Scientist: The target is a type 1 glutamine amidotransferase from Weizmannia acidilactici, possibly a single domain: MNIETEIGWFPVRFTEESLHHPYFKTFQASPDVLHWHGDTFTIPDGAVVLASSEACKNQAFLYGTNIVAFQFHPEVTEKIFQNFLIHAKEDLQLTGTYIQNEETMHAKMPDLSEIRRQFTAFLNAFSLSR

The starting nanobody, numbered sequentially along its chain, is: QVQLVESGGGLVQAGGSLKVSCAASGRTSSILIMAWFRQAPGKEREFVSGIFRDGNPNYADSVKGRFTISRDNTKNTVSLQMDSLKPEDTAVYYCAAIAGFPGPGGGIILLNYWGQGTQVTVSS

Predicted structure:
């Protein structure tokens, strides 16, 4: 179902609604995030769409108060990134408009501490109590 | 699925210390973060501390410098050492976990899990 494969560091754009939402207002409006996908989810009936990118319109949704789906990886650490490079090594041979090679991914890696700060703030807000 | 069981709550005098622990079982390899929340009577449940799989901790401002979270990935246990306790710390303390699962096209789906809670009471 995905139109475009995304591998590497690309921005997502949170919707205006999500920028005012208690869970998602802690993200900057268009953070650079790790992508590693060639397909995407459909938006379930009753879910709220939260983010998109040029390559993929369905980047995030919230269903009810307790199910959040991201098509990208806000949980990324240096170790998680290295695990992608190791375990998805065959994908590194792909090319495309939204596909970075390994050299480019290392060069364009954002400040992972900032991504972690935003994701941690999101987790703090995410309705664990609800 | 993931199950969480807290232990270690109790009664302690102000200025004292107490350690609470949470044991996770089930699909524990999917757990991204384990956290402690607390709820005092008549108040909303609030975040206390969390810890990522890699051991990186986070704390609410009200407990920084007094509470220490630690995680043992081999035992799937998270602990919260609570020092310099105040009566305001009295609450039911809940262990929580957020697990991440691969999405059908990639990415991550996040689900939360809760324990039953353990009472911490700090007397003056």
């Amino acid at each position: 179902m995905n139109i475009e494969t995304e591998i590497g560091w690309f921005p997502v754009r949170f919707t205006e609604e999500s920028l005012h939402h208690p869970y998602f207002k802690t993200f900057q409006a268009s953070p650079d995030v790790l992508h590693w996908h060639g397909d995407t989810f459909t938006i379930p009936d009753g879910a709220v769409v939260l983010a998109s990118s040029e390559a993929c319109k369905n980047q995030a949704f919230l269903y009810g108060t307790n199910i959040v789906a991201f098509q990208f990886h806000p949980e990324v650490t240096e170790k998680i990134f290295q695990n992608f490079l190791i375990h998805a090594k065959e994908d590194l041979q792909l090319t495309g408009t939204y596909i970075q090679n390994e050299e480019t991914m290392h060069a364009k890696m954002p400040d992972l501490s900032e991504i972690r700060r935003q994701f941690t703030a999101f987790l703090n807000a995410f309705s664990l109590s609800r | 699925q993931v199950q969480l069981v807290e232990s270690g709550g109790g009664l302690v005098q102000a200025g004292g210390s107490l350690k609470v622990s949470c044991a996770a079982s089930g699909r524990t390899s999917s757990i991204l973060i384990m956290a402690w929340f607390r709820q005092a009577p008549g108040k909303e449940r609030e975040f206390v501390s969390g810890i990522f799989r890699d051991g990186n901790p986070n704390y609410a401002d009200s407990v920084k410098g007094r509470f220490t979270i630690s995680r043992d990935n081999t035992k799937n246990t998270v602990s919260l050492q609570m020092d310099s306790l105040k009566p305001e710390d009295t609450a039911v303390y809940y262990c929580a976990a957020i697990a991440g699962f691969p999405g059908p096209g990639g990415g991550i789906i996040l689900l939360n899990y809760w324990g039953q809670g353990t009472q911490v009471t700090v007397s003056s």

Where is the site?

Colleague: It spans the target's strand from Asn66 to Phe70, a helical stretch from Arg116 to Leu128, and loops around Asp39, His73 and Arg130. All structures and mutation effects here are inferred from predictions, not measured. The starting nanobody has no reliable pose.

Scientist: What does the first step, I98F+L110R in CDR3, do?

Colleague: It ranks worse than the start. One aliphatic side chain becomes aromatic and another charged, but neither design docks convincingly, so contacts cannot explain why.

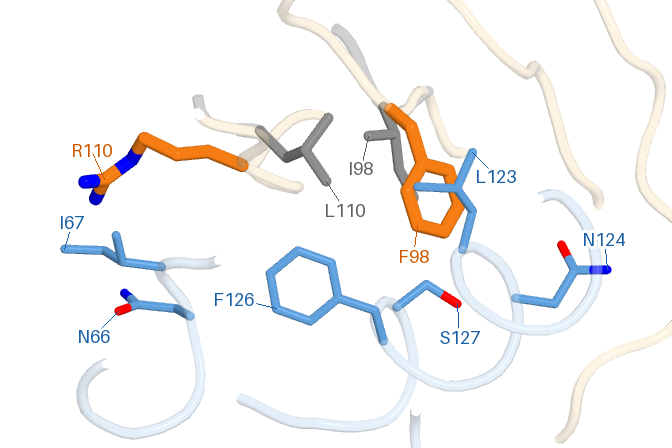
I98F+L110R near target Asn66, Ile67, Leu123 and Phe126, with the old binder laid onto the new pose, old side chains gray, new ones orange and target residues blue. The close-ups each come from a single predicted structure, whose polar contacts are dashed; a bond that most other predictions lack is treated as absent in the text.

Scientist: And G105S, also in CDR3?

Colleague: The predicted effect is positive, making this the working design. A credible pose emerges, with Ser105 against target Asp39 and Thr40, hydrogen-bonded to Gln71 and the Phe41 backbone. Serine adds a hydroxyl and is less flexible than glycine, which may help anchor this glycine-rich loop.

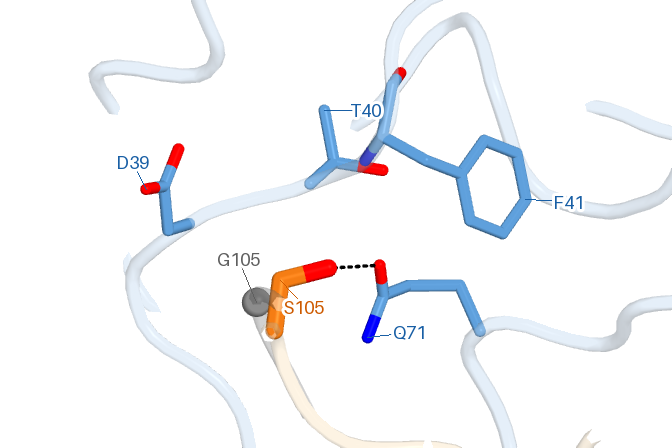
G105S with target Asp39, Thr40, Phe41 and Gln71.

Scientist: What about F52Y+N56G in CDR2?

Colleague: The pair ranks better and is carried forward. Phe52 rests on the target helix at Thr120 and Leu123. Tyrosine keeps the first contact and trades the second for a hydrogen bond to Asn124. Binder position 56 has no lasting contact either way. The hydroxyl is a plausible reason, though the two mutations are not separated.

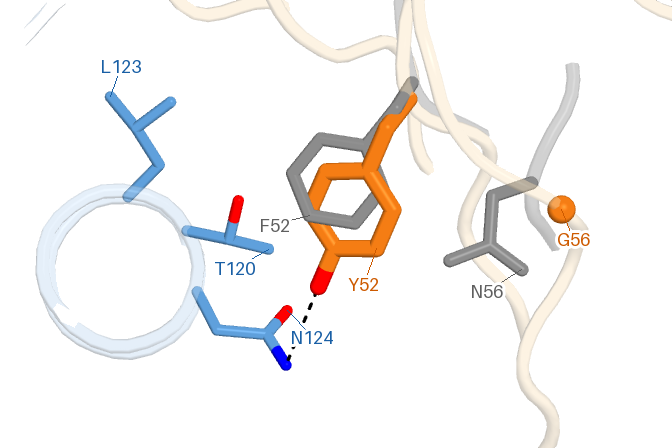
F52Y+N56G with target Thr120, Leu123 and Asn124.

Scientist: How does D54N+N112G fare?

Colleague: It is expected to be a far weaker binder and is dropped. In CDR2, Asp54 forms a salt bridge with target Arg116, while in CDR3, Asn112 touches target Asn66 and hydrogen-bonds to Ser129. With the charge and the latter side chain removed, the pose becomes unreliable. Either loss could be responsible.

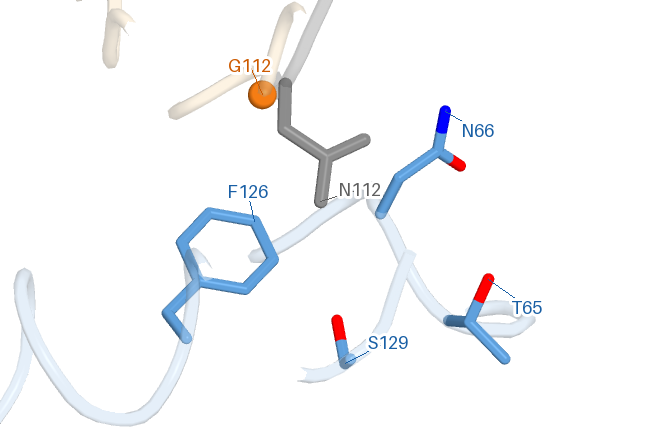
N112G with target Thr65, Asn66, Phe126 and Ser129.

Scientist: What happens with I33Y in CDR1?

Colleague: It outperforms the working design in silico by a wide margin and replaces it. Like isoleucine, Tyr33 lies against target Leu123, but it also hydrogen-bonds to Asn124. The binder's Tyr52 gives up its own bond to Asn124 and gains contact with target Arg116 and Phe119, while framework Phe47 reaches Asn124. Binder Leu32 and Ser105 each lose a contact. A ring tipped with a hydroxyl seems well suited to this partly greasy, partly polar helix.

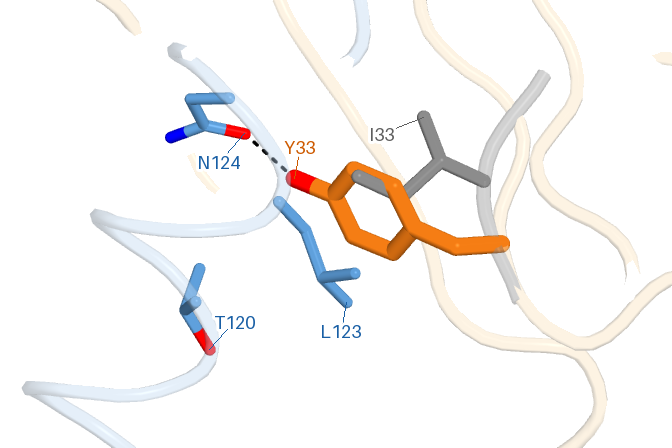
I33Y with target Thr120, Leu123 and Asn124.

Scientist: And N58T in CDR2?

Colleague: It ranks about the same, so the working design stays. Asn58 hydrogen-bonds to target Asn124, whereas threonine makes no consistent contact. Binder Tyr33 and Phe37 now press against Asn124, perhaps compensating.

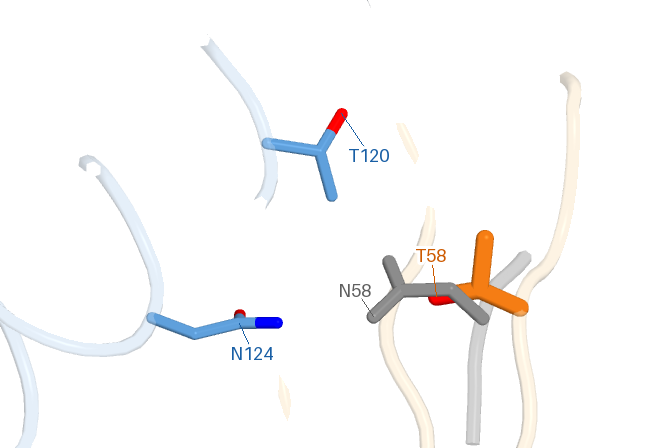
N58T with target Thr120 and Asn124.

Scientist: What does L111S do in CDR3?

Colleague: The predicted effect is neutral, and it is not kept. Leucine and serine both only graze target Asn66, Ile67 and Phe126, so there is probably little hydrophobic packing to lose.

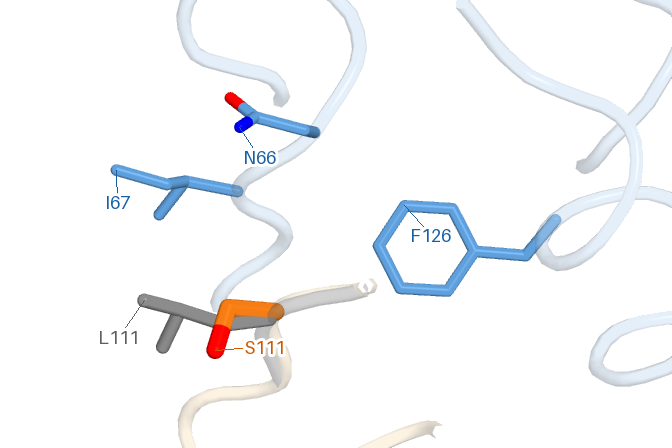
L111S with target Asn66, Ile67 and Phe126.

Scientist: And G107L+L110W in the same loop?

Colleague: That underperforms heavily in silico and is discarded. Leu110 pairs its backbone with target Val68 and nestles against Phe70, Phe119 and Phe122, while tryptophan merely brushes Asn66, Ile67 and Phe126. Gly107's backbone bond to target His73 disappears, and Leu107 instead pairs with Phe70, where binder Ile108 loses its packing. The added bulk seems to shift the loop along the strand, though neither mutation can be blamed alone.

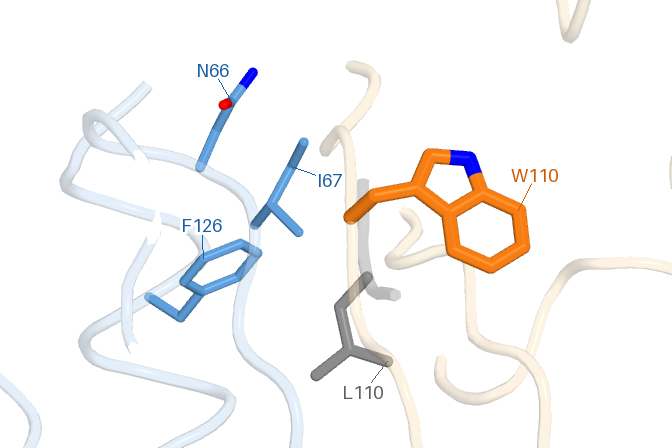
L110W with target Asn66, Ile67 and Phe126, the old binder laid onto the new pose.

Scientist: How about P57T in CDR2?

Colleague: Its rank is essentially unchanged, so proline stays. Neither residue has a steady hold on the target, and the loop apparently manages without proline's rigidity.

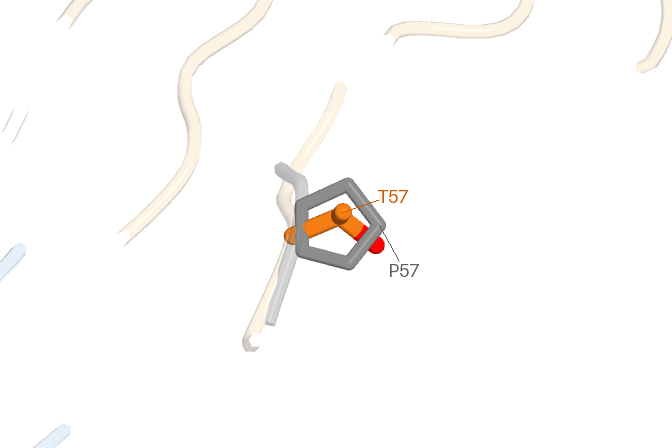
P57T, with no target residue close enough to draw.

Scientist: What about N58V next door?

Colleague: It performs comparably in silico and is left out. Valine gives up the hydrogen bond to target Asn124 and leans on Thr120. Together with the threonine result, this suggests that the bond from binder Asn58 is dispensable.

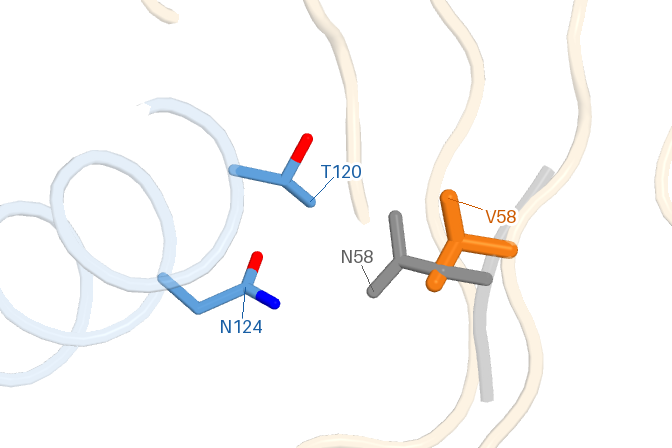
N58V with target Thr120 and Asn124.

Scientist: What comes of I98V+I108P in CDR3?

Colleague: It is expected to be a weaker binder and is not adopted. The shorter Val98 still meets target Leu123 and Phe126 but no longer Ser127. Pro108 retains isoleucine's backbone bond to target Phe70 and its packing on Phe70, Pro74 and Glu75. However, binder Gly106 and Gly107 lose their backbone bonds to target Gln71 and His73. Proline may constrain the loop awkwardly, or valine may fill too little space.

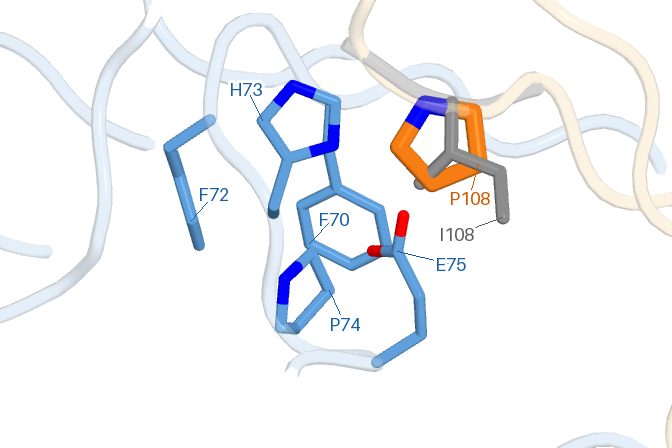
I108P with target Phe70, Phe72, His73, Pro74 and Glu75.

Scientist: And G103S in CDR3?

Colleague: It ranks level with the working design, which stays. Neither residue settles against the target. Binder residues 105 to 107 reshuffle their hydrogen bonds with target Thr40, Gln71 and His73, apparently without net gain.

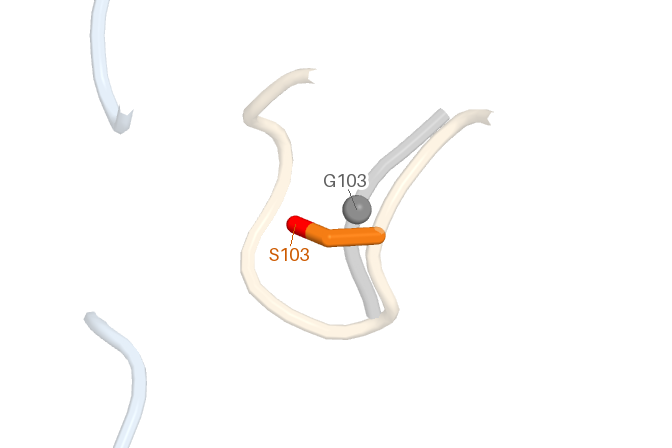
G103S, with no target residue near enough to show.

Scientist: What about combining G103S+L111S?

Colleague: The predicted effect is again neutral, and neither is kept. The same bonds rearrange, Ser103 makes no persistent contact, and Ser111 only skims the target, as in the single mutants.

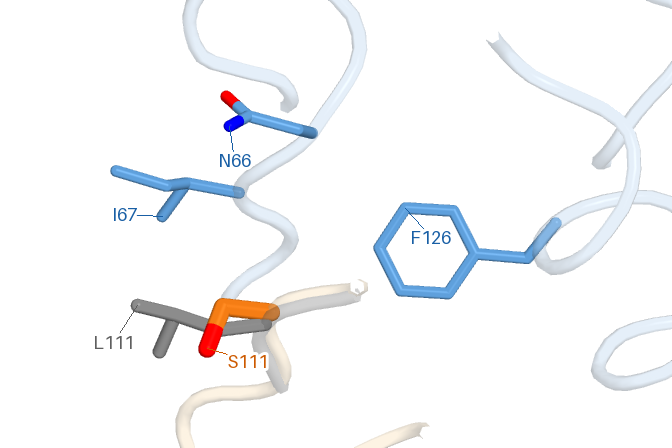
L111S with target Asn66, Ile67 and Phe126.

Scientist: How does Y33F+Y52H compare?

Colleague: It ranks far worse, so both tyrosines stay. Phe33 touches target Leu123, Asn124 and Ser127 but lacks the hydroxyl that bonds to Asn124. His52 bonds to Asn124 instead, yet loses tyrosine's bond to Thr120 and its reach to Arg116 and Phe119. Binder Phe47 and Asn58 also let go of Asn124. Aromatic rings alone seem insufficient, though the cost cannot be split between the positions.

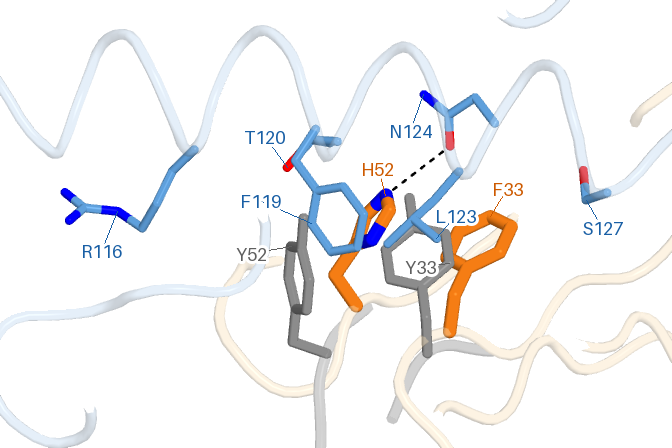
Y33F+Y52H with target Arg116, Phe119, Thr120, Leu123, Asn124 and Ser127.

Scientist: And Y52G+S105H?

Colleague: The predicted effect is negative, and the pair is set aside. Glycine abandons all of Tyr52's contacts with the helix. His105 keeps the backbone bond to target Gln71, swaps serine's bond to Thr40 for one to Asp39, and also touches Phe41. The missing ring is the likelier cause, but histidine is not tested alone.

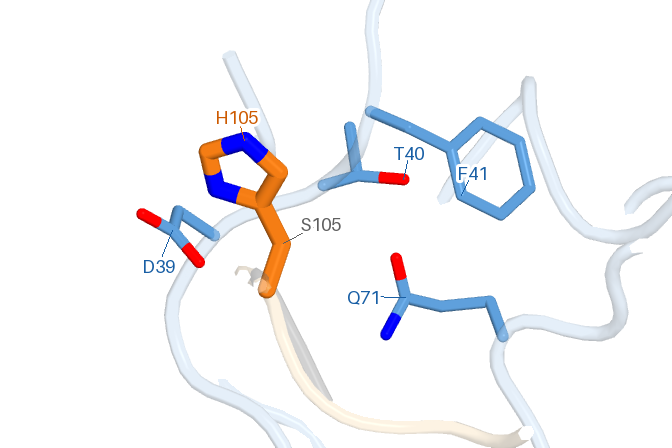
S105H with target Asp39, Thr40, Phe41 and Gln71.

Scientist: What does L111M do?

Colleague: It is expected to bind about as well, and leucine stays. Methionine rests more fully on target Ile67, but with serine also tolerated, this peripheral side chain seems to matter little.

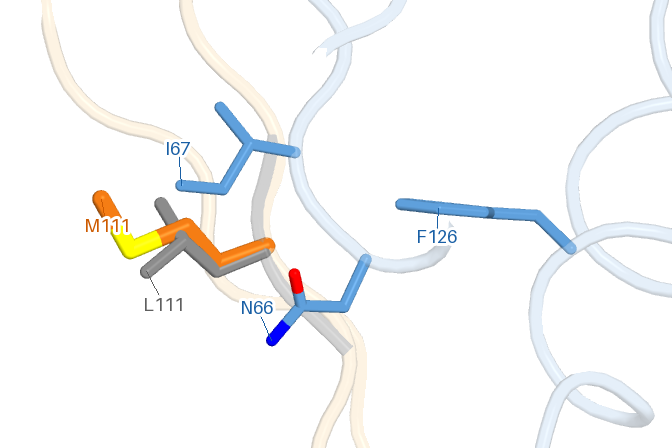
L111M with target Asn66, Ile67 and Phe126.

Scientist: And A96S at the base of CDR3?

Colleague: The ranking barely moves, and it is not taken up. Both small residues sit against target Ser127, and the added hydroxyl finds no hydrogen bond to the target.

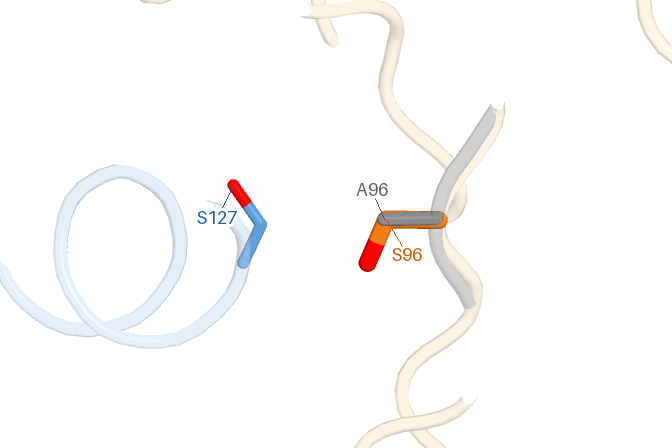
A96S with target Ser127.

Scientist: Which design is best overall?

Colleague: The one carrying I33Y+F52Y+N56G+G105S, which ranks far better than the start and has a confidently predicted interface: QVQLVESGGGLVQAGGSLKVSCAASGRTSSILYMAWFRQAPGKEREFVSGIYRDGGPNYADSVKGRFTISRDNTKNTVSLQMDSLKPEDTAVYYCAAIAGFPGPSGGIILLNYWGQGTQVTVSS

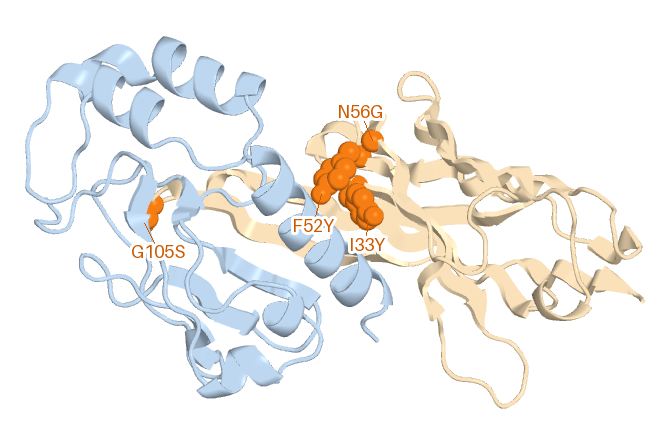
The final complex, with the target pale blue, the binder pale orange and side chains that differ from the start as orange spheres.

Scientist: So what does this target want from a binder?

Colleague: At the helix, the predictions favor side chains that both pack and hydrogen-bond. Binder Tyr33 covers target Leu123 and bonds to Asn124, while Tyr52 spreads from Arg116 to Leu123 and bonds to Thr120. Ile98 adds aliphatic packing, and framework Phe37, Arg45 and Trp114 meet target Leu128 and Arg130.

Along the strand, they favor a CDR3 whose Ile108, Leu110 and Asn112 pair backbones with target Phe70, Val68 and Asn66, with Leu110 tucked among the target's phenylalanines. Just before that stretch, a small polar Ser105 and two glycines reach the target's loops.

Binder positions 57, 58, 96, 103 and 111 tolerate the substitutions tried. The predictions disfavor replacing the two tyrosines, adding bulk at 107 and 110, shortening 98 alongside a proline at 108, and removing Asp54's charge along with Asn112's side chain. Each of those warnings comes from paired mutations, so the individual contributions remain uncertain.